The target is a hemerythrin-like domain-containing protein from Sphingopyxis.

Target sequence: MPFVHEMRRLRAEHAELARLSRQLADLLEASAAPPSTEIEPIRAQLRDTLTRHLKCEDWALYPRLRAAGETDAARLARDFADAMGHVADDYDAYDRRWPPARVAAEWPAFRAESRAMLAALDERMERENRELYPLVDRLAEQGLQPSR

Starting binder sequence: MFFFPREERRRRRREDLIAIVSYWARQAAKTNPEAAESILREVRRASRDPDPSEAIRALWRLYREGRRLLAASS

Predicted complex (target, then binder):
Amino acid sequence: MPFVHEMRRLRAEHAELARLSRQLADLLEASAAPPSTEIEPIRAQLRDTLTRHLKCEDWALYPRLRAAGETDAARLARDFADAMGHVADDYDAYDRRWPPARVAAEWPAFRAESRAMLAALDERMERENRELYPLVDRLAEQGLQPSR
Amino acid sequence: MFFFPREERRRRRREDLIAIVSYWARQAAKTNPEAAESILREVRRASRDPDPSEAIRALWRLYREGRRLLAASS
Repeated sequence: MPFVHEMRRLRAEHAELARLSRQLADLLEASAAPPSTEIEPIRAQLRDTLTRHLKCEDWALYPRLRAAGETDAARLARDFADAMGHVADDYDAYDRRWPPARVAAEWPAFRAESRAMLAALDERMERENRELYPLVDRLAEQGLQPSR
Repeated sequence: MFFFPREERRRRRREDLIAIVSYWARQAAKTNPEAAESILREVRRASRDPDPSEAIRALWRLYREGRRLLAASS
């Protein structure tokens, strides 16, 4: 059952992203930039985990849901694409704009953009966990009866 | 635990987005002052919008527009 294993991984990645997001958010509470040795490893883990996660969703999961015709999951996948479909590109561009020297020099702007990006990521994950992933689970169970 | 009511979380998110969109607009003004001014005008409209969800959606569009202007000027 490929969806069952993929969904387990996707949910585990949500938990890891939430943990990494919390670690970054805690550092963002500082009034001045922490040393790069504290913040850059967290940023690297977040970037790497998020890239893998969103590629799986955007390249495999979401297109398959959109192709499912006029189902609730297909409608929700279209709504998610309209609202949050650029999160991977947005995050990648944001991460590239902030080399360590700029983070130190422009800490308040880095804090604000990071908080906005983490909030967008959290909203996407929360809605996927609450709304989308349960529908995918139900489709996977129904997919034991192929429509071919 | 970091419990904020939903309305407070949205207010914080709006404030963060206003700050970063304004930052990017000021950077873009160096090469595209008319587009930057347009973005800043819309940021002020969004900051006064009584519907926080609409304001946040508008601010995300402005954030992406500002980012594209900077990428095009590089």

Every structure and outcome here comes from a predictive model, and no binding was measured.

## Step 1: position 1

What happens when the binder's first loop residue changes from M to L at position 1?

Result: The prediction is essentially unchanged. The model cannot place the binder reliably with either hydrophobic residue, so the starting design remains the current lead.

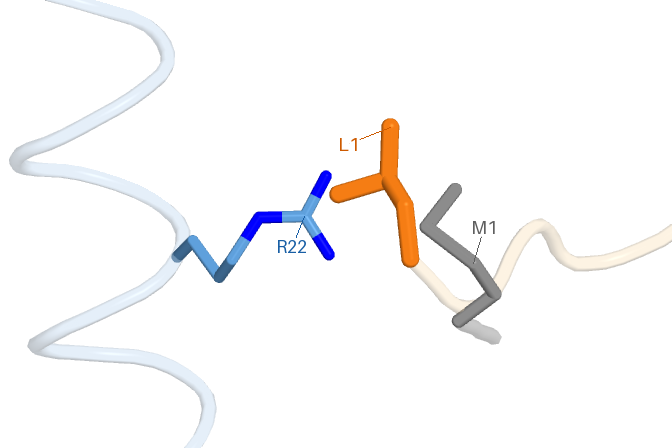
M to L at binder position 1 near target R22, with the old side chain gray, the new one orange and target residues blue, as in all close-ups. These views use one predicted model apiece and draw its polar contacts as dashes; the text counts only contacts that most of the models share.

## Step 2: positions 17 and 67

How does the binder fare with L to N at position 17, in helix 1, and R to L at position 67, in helix 3?

Result: The pair is disfavored by the calculation and dropped. The binder's placement is uncertain before and after, so contacts cannot explain the decline or assign it to either mutation.

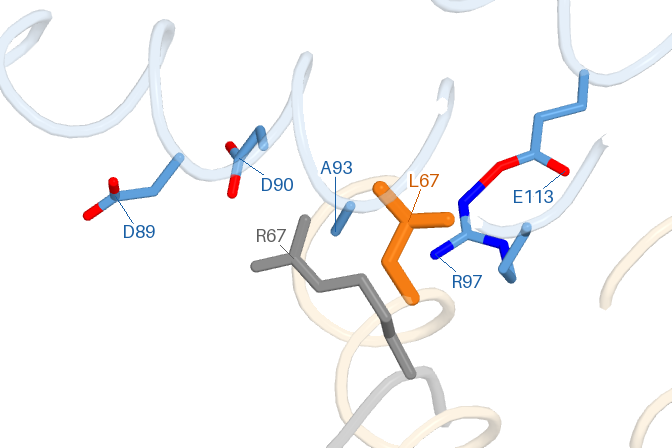
R to L at binder position 67, with target D90, A93, R97 and E113.

## Step 3: position 13

What does R to H at position 13, in helix 1, do?

Result: This design is predicted to bind better and becomes the current lead. The previously unsettled binder now has a defined position, with H13 resting against target A116 and A119. A compact ring may suit these small alanines better than a long, charged arginine.

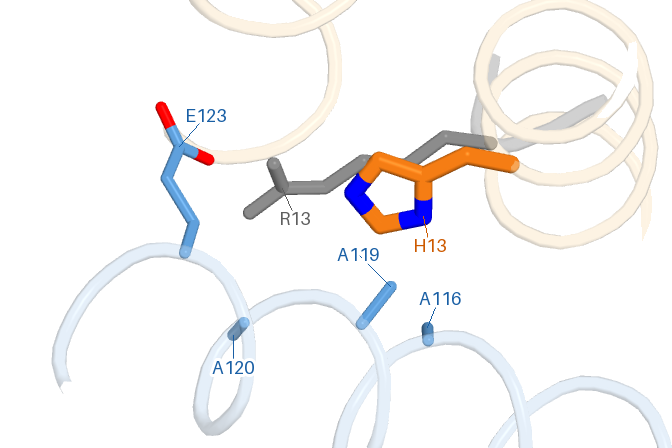
R to H at binder position 13, with target A116, A119, A120 and E123.

## Step 4: position 2

Does F to L at position 2, in the opening loop, matter?

Result: The calculation sees little difference, and F2 stays. Binder L2 lies against target D122, whereas F2 had no consistent partner. A new contact alone need not improve a design.

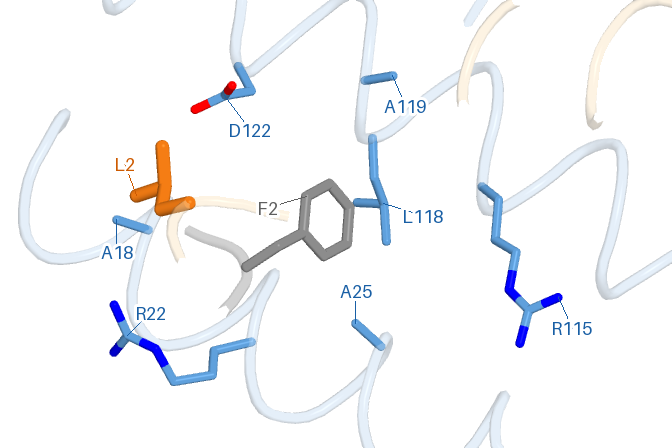
F to L at binder position 2, with target R22, L118 and D122.

## Step 5: positions 13 and 16

What follows from H to Q at position 13 with D to L at position 16, both in helix 1?

Result: The variant comes out far behind in the prediction and is discarded. Binder H13 had touched target A116 and A119, and binder D16 had touched target R115; now the whole placement is uncertain. Losing the histidine is a plausible cause, but this step cannot separate the mutations.

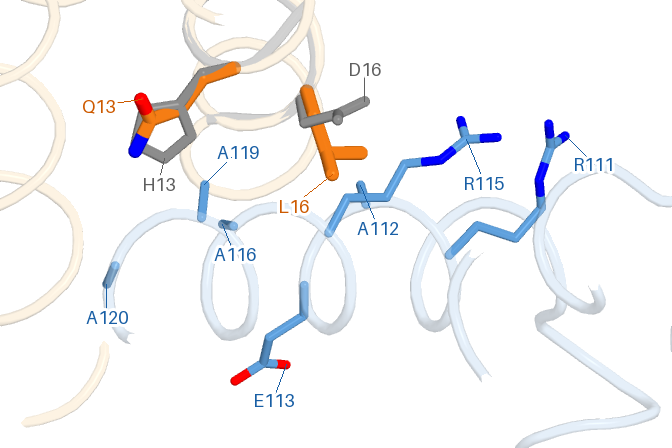
H to Q at binder position 13 and D to L at position 16, laid onto the earlier pose beside target R115, A116 and A119.

## Step 6: position 3

What if the loop gains a negative charge through F to E at position 3?

Result: The predicted outcome hardly moves, so F3 remains. Its contact with target R22 disappears, and E3 finds no lasting partner. Elsewhere, binder W24 meets target W98, while binder R6 approaches the similarly positive target R130. These shifts may offset one another.

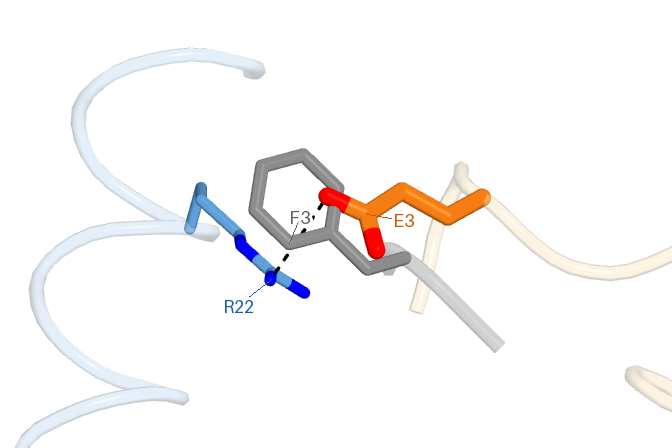
F to E at binder position 3, with target R22.

## Step 7: position 19

How does A to E at position 19, in helix 1, play out?

Result: The mutation is favored by the calculation and joins the current lead. Binder A19 only grazed target A112, whereas E19 sits against it. Alanine cannot form a salt bridge, so glutamate's longer reach probably matters more there than its charge. Binder R64 also gains contact with target D90.

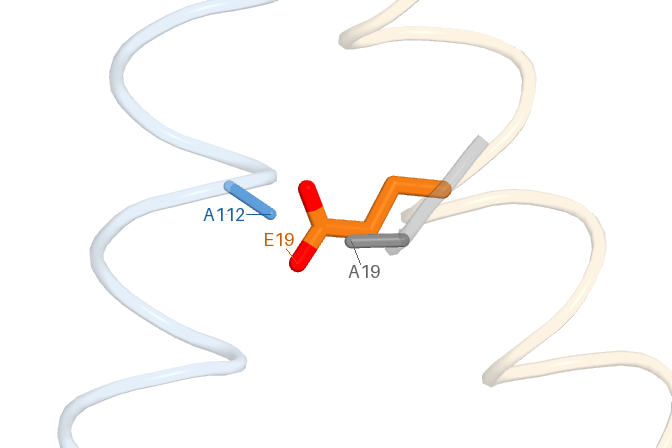
A to E at binder position 19, with target A112.

## Step 8: positions 16 and 53

What comes of D to A at position 16, in helix 1, with S to R at position 53, in helix 3?

Result: The design is predicted to bind far better, and both mutations enter the current lead. Binder A16 touches target R115 and A116, as D16 did. Neither S53 nor R53 engages the target consistently, and binder R64 fits less closely against target D90. Alanine may help by stabilizing the helix and avoiding a partly buried charge, but neither mutation can be credited alone.

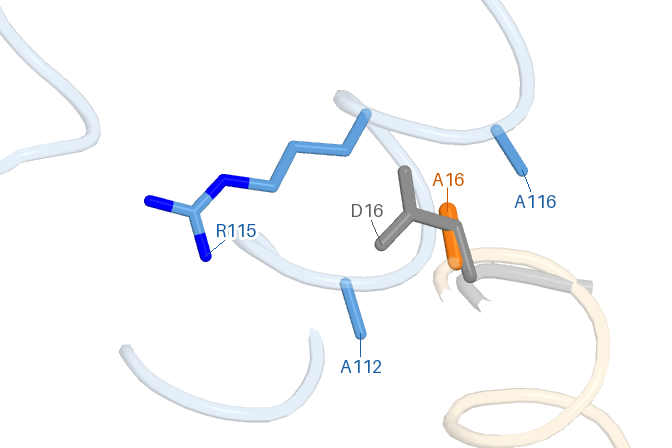
D to A at binder position 16, with target A112, R115 and A116.

## Step 9: position 2

What is the effect of F to M at position 2?

Result: The two designs are about level in the prediction, and F2 is retained. In the current lead it touches target S21, R22 and D122; M2 keeps only D122, which binder M1 stops touching. These loop contacts appear to contribute little.

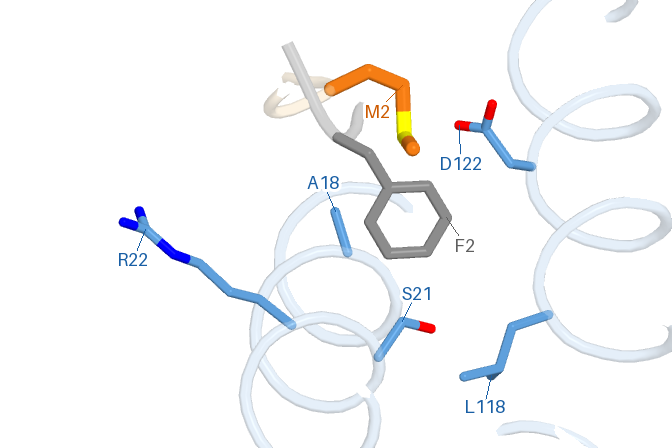
F to M at binder position 2, with target S21, R22 and D122.

## Step 10: position 1

How does the loop respond to M to Y at position 1?

Result: This variant is predicted to bind worse and is set aside. Binder M1 lay against target D122, but Y1 has no regular partner, and binder F2 loses target S21 and D122. The bulky ring may displace the loop more broadly than the previous mutation did.

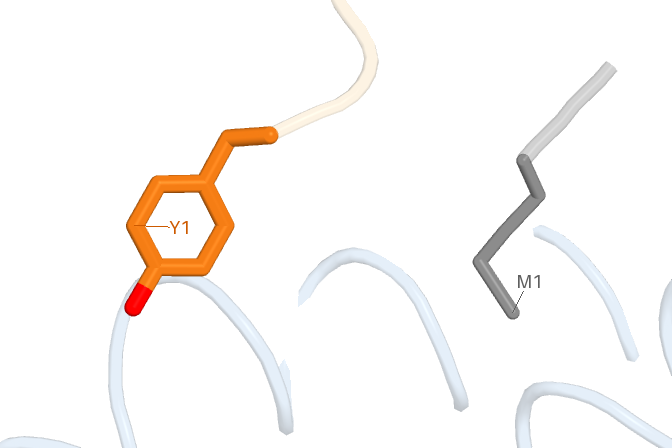
M to Y at binder position 1, with the old binder laid onto the new pose and no target residue near enough to draw.

## Step 11: position 64

What happens in helix 3 with R to W at position 64?

Result: Tryptophan comes out behind in the prediction, so arginine stays. Binder R64 forms a salt bridge with target D90, whereas W64 touches that acid without pairing with its charge. Binder W60 also loses contact with target H86, perhaps because the added bulk shifts it.

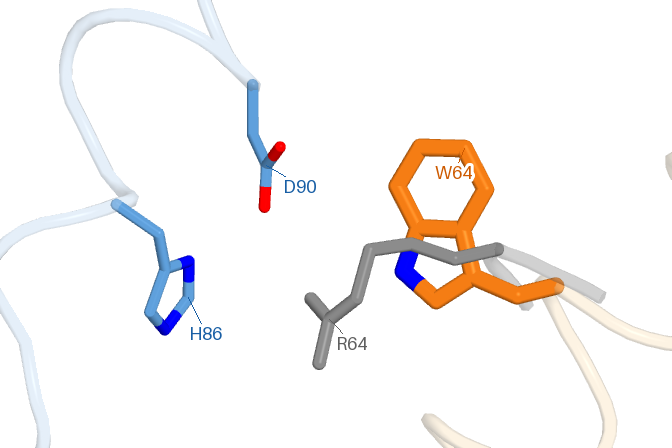
R to W at binder position 64, with target H86 and D90.

## Step 12: position 16

What does a larger side chain do, with A to L at position 16?

Result: The calculation has no clear preference, and A16 stays. Both residues contact target R115 and A116. Binder R6 gains a salt bridge to target E126, binder H13 a hydrogen bond to target E123, and binder R64 closer contact with target D90, while binder L17 loses target A116. Leucine's acceptability here points toward the loss of H13 as the problem in step 5, although the surrounding sequence differs.

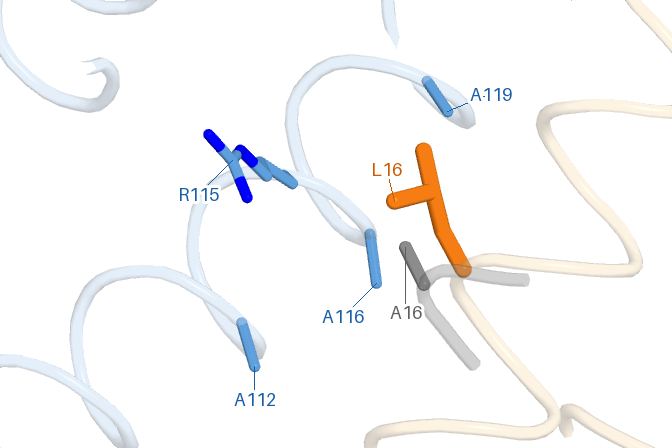
A to L at binder position 16, with target R115 and A116.

## Step 13: position 10

Does reversing a charge in helix 1, R to E at position 10, make a difference?

Result: Predicted binding is much the same, and the mutation is not kept. Binder R10 only brushes target E123, E10 makes no persistent contact, and binder F2 loses target S21. This charge seems too peripheral to count for much.

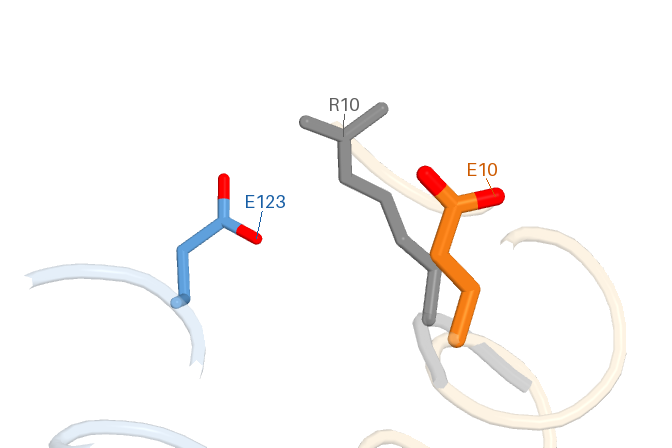
R to E at binder position 10, with target E123.

## Step 14: position 64

How does R to L at position 64 fare?

Result: The calculation strongly disfavors it, and R64 remains. The salt bridge to target D90 gives way to a glancing touch. Binder Y63 also loses its hydrogen bond to target R97, and binder M1 its contact with target D122. Like tryptophan, leucine lacks the positive charge, and it may fare worse because it also makes less contact.

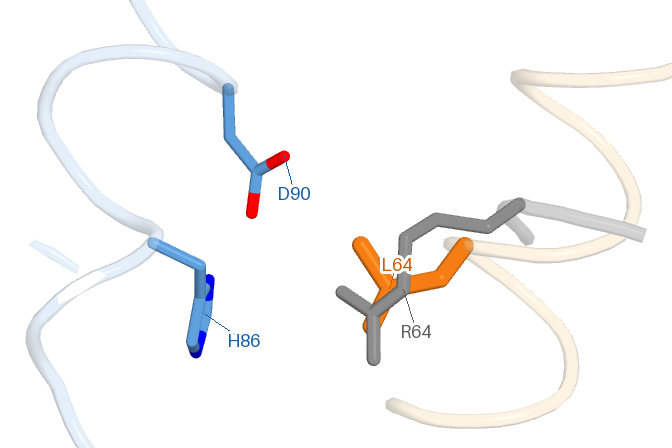
R to L at binder position 64, with target H86 and D90.

## Step 15: positions 13 and 64

What happens with H to N at position 13 plus R to M at position 64?

Result: The variant is predicted to bind far worse, leaving the current lead unchanged. Binder H13 had rested on target A119 and A120, and binder R64 had paired with target D90; now the model finds no reliable arrangement. Earlier steps suggest that both losses could matter, but their shares are unknown.

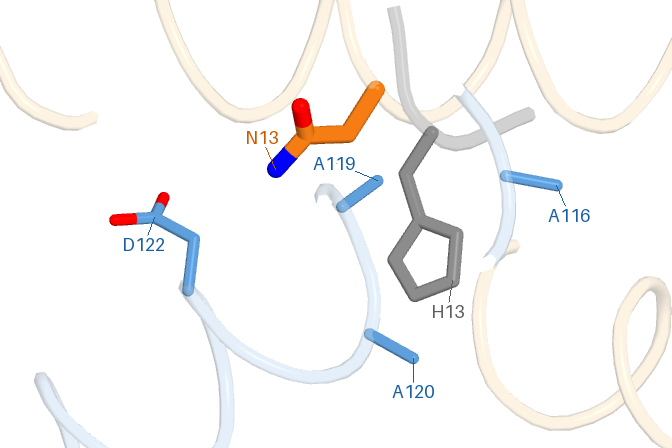
H to N at binder position 13, with target A116, A119 and A120.

## Step 16: position 24

What does a smaller ring in helix 1 do, with W to F at position 24?

Result: Phenylalanine comes out ahead in the prediction and is carried forward. Binder W24 pressed against target E113, while F24 only skims target R97 and E113. Binder H13 gains a hydrogen bond to target E123, and binder R6 and R64 settle against target R130 and D90, respectively. Less bulk may let the helices seat better, though similar gains at H13 and R64 brought no net benefit in step 12.

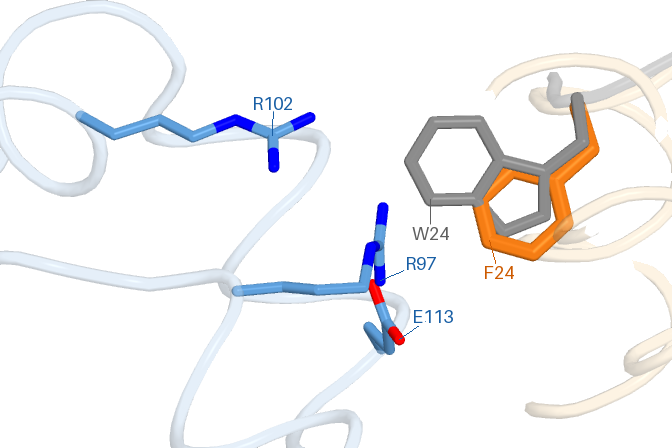
W to F at binder position 24, with target R97 and E113.

## Step 17: position 23

What about Y to G at position 23, in helix 1?

Result: Glycine falls far behind in the prediction, and Y23 is kept. The tyrosine lay against target A109, a contact glycine does not maintain, and binder R9 loses target E126. Glycine's flexibility may also weaken the helix.

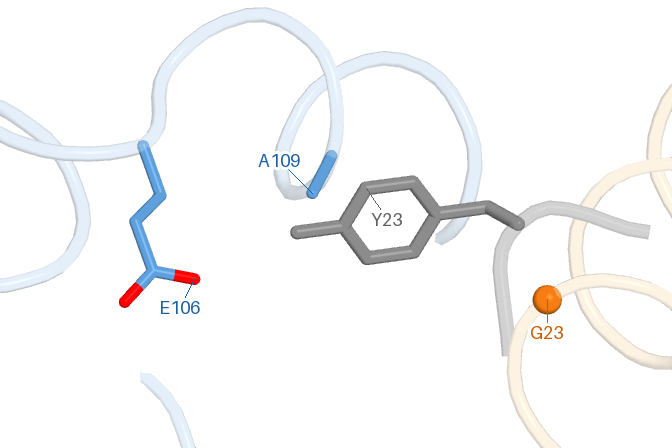
Y to G at binder position 23, with target E106 and A109.

## What the predictions favor

The best design comes from step 16 and carries H13, A16, E19, F24 and R53. It is predicted to bind far better than the start, with a confidently modelled interface.

Final binder sequence: MFFFPREERRRRHREALIEIVSYFARQAAKTNPEAAESILREVRRASRDPDPREAIRALWRLYREGRRLLAASS

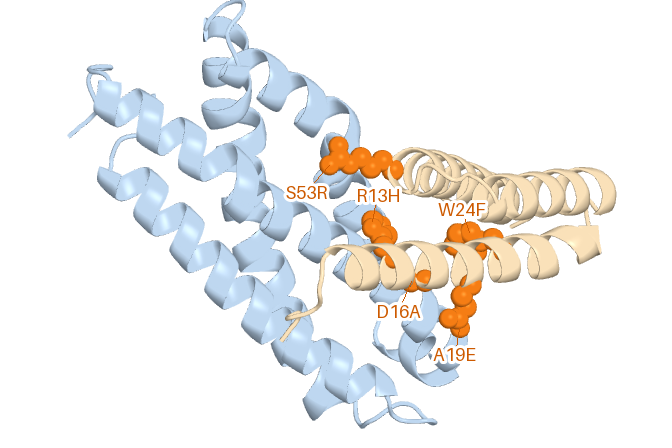
The final complex, with the target pale blue, the binder pale orange and side chains that differ from the start as orange spheres.

The predictions favor covering the target's alanine-rich helix, from A109 to A120, with binder helix 1. That calls for histidine at binder position 13, an uncharged alanine or leucine at 16, glutamate's reach at 19, tyrosine at 23, and phenylalanine over tryptophan at 24. Binder L17 and I20 add hydrophobic contact.

On binder helix 3, the calculation favors a positive R64 opposite target D90, which binder R67 also pairs with. Binder W60 and Y63 lie against target M117, though neither was mutated. Binder R53 has no demonstrated benefit of its own and ends up near the like charge of target R127.

Binder positions 2, 3 and 10 appear tolerant. The predictions argue against hydrophobic replacements for R64, glycine at 23, tyrosine at 1 and, less certainly because it was replaced only in paired mutations, giving up H13.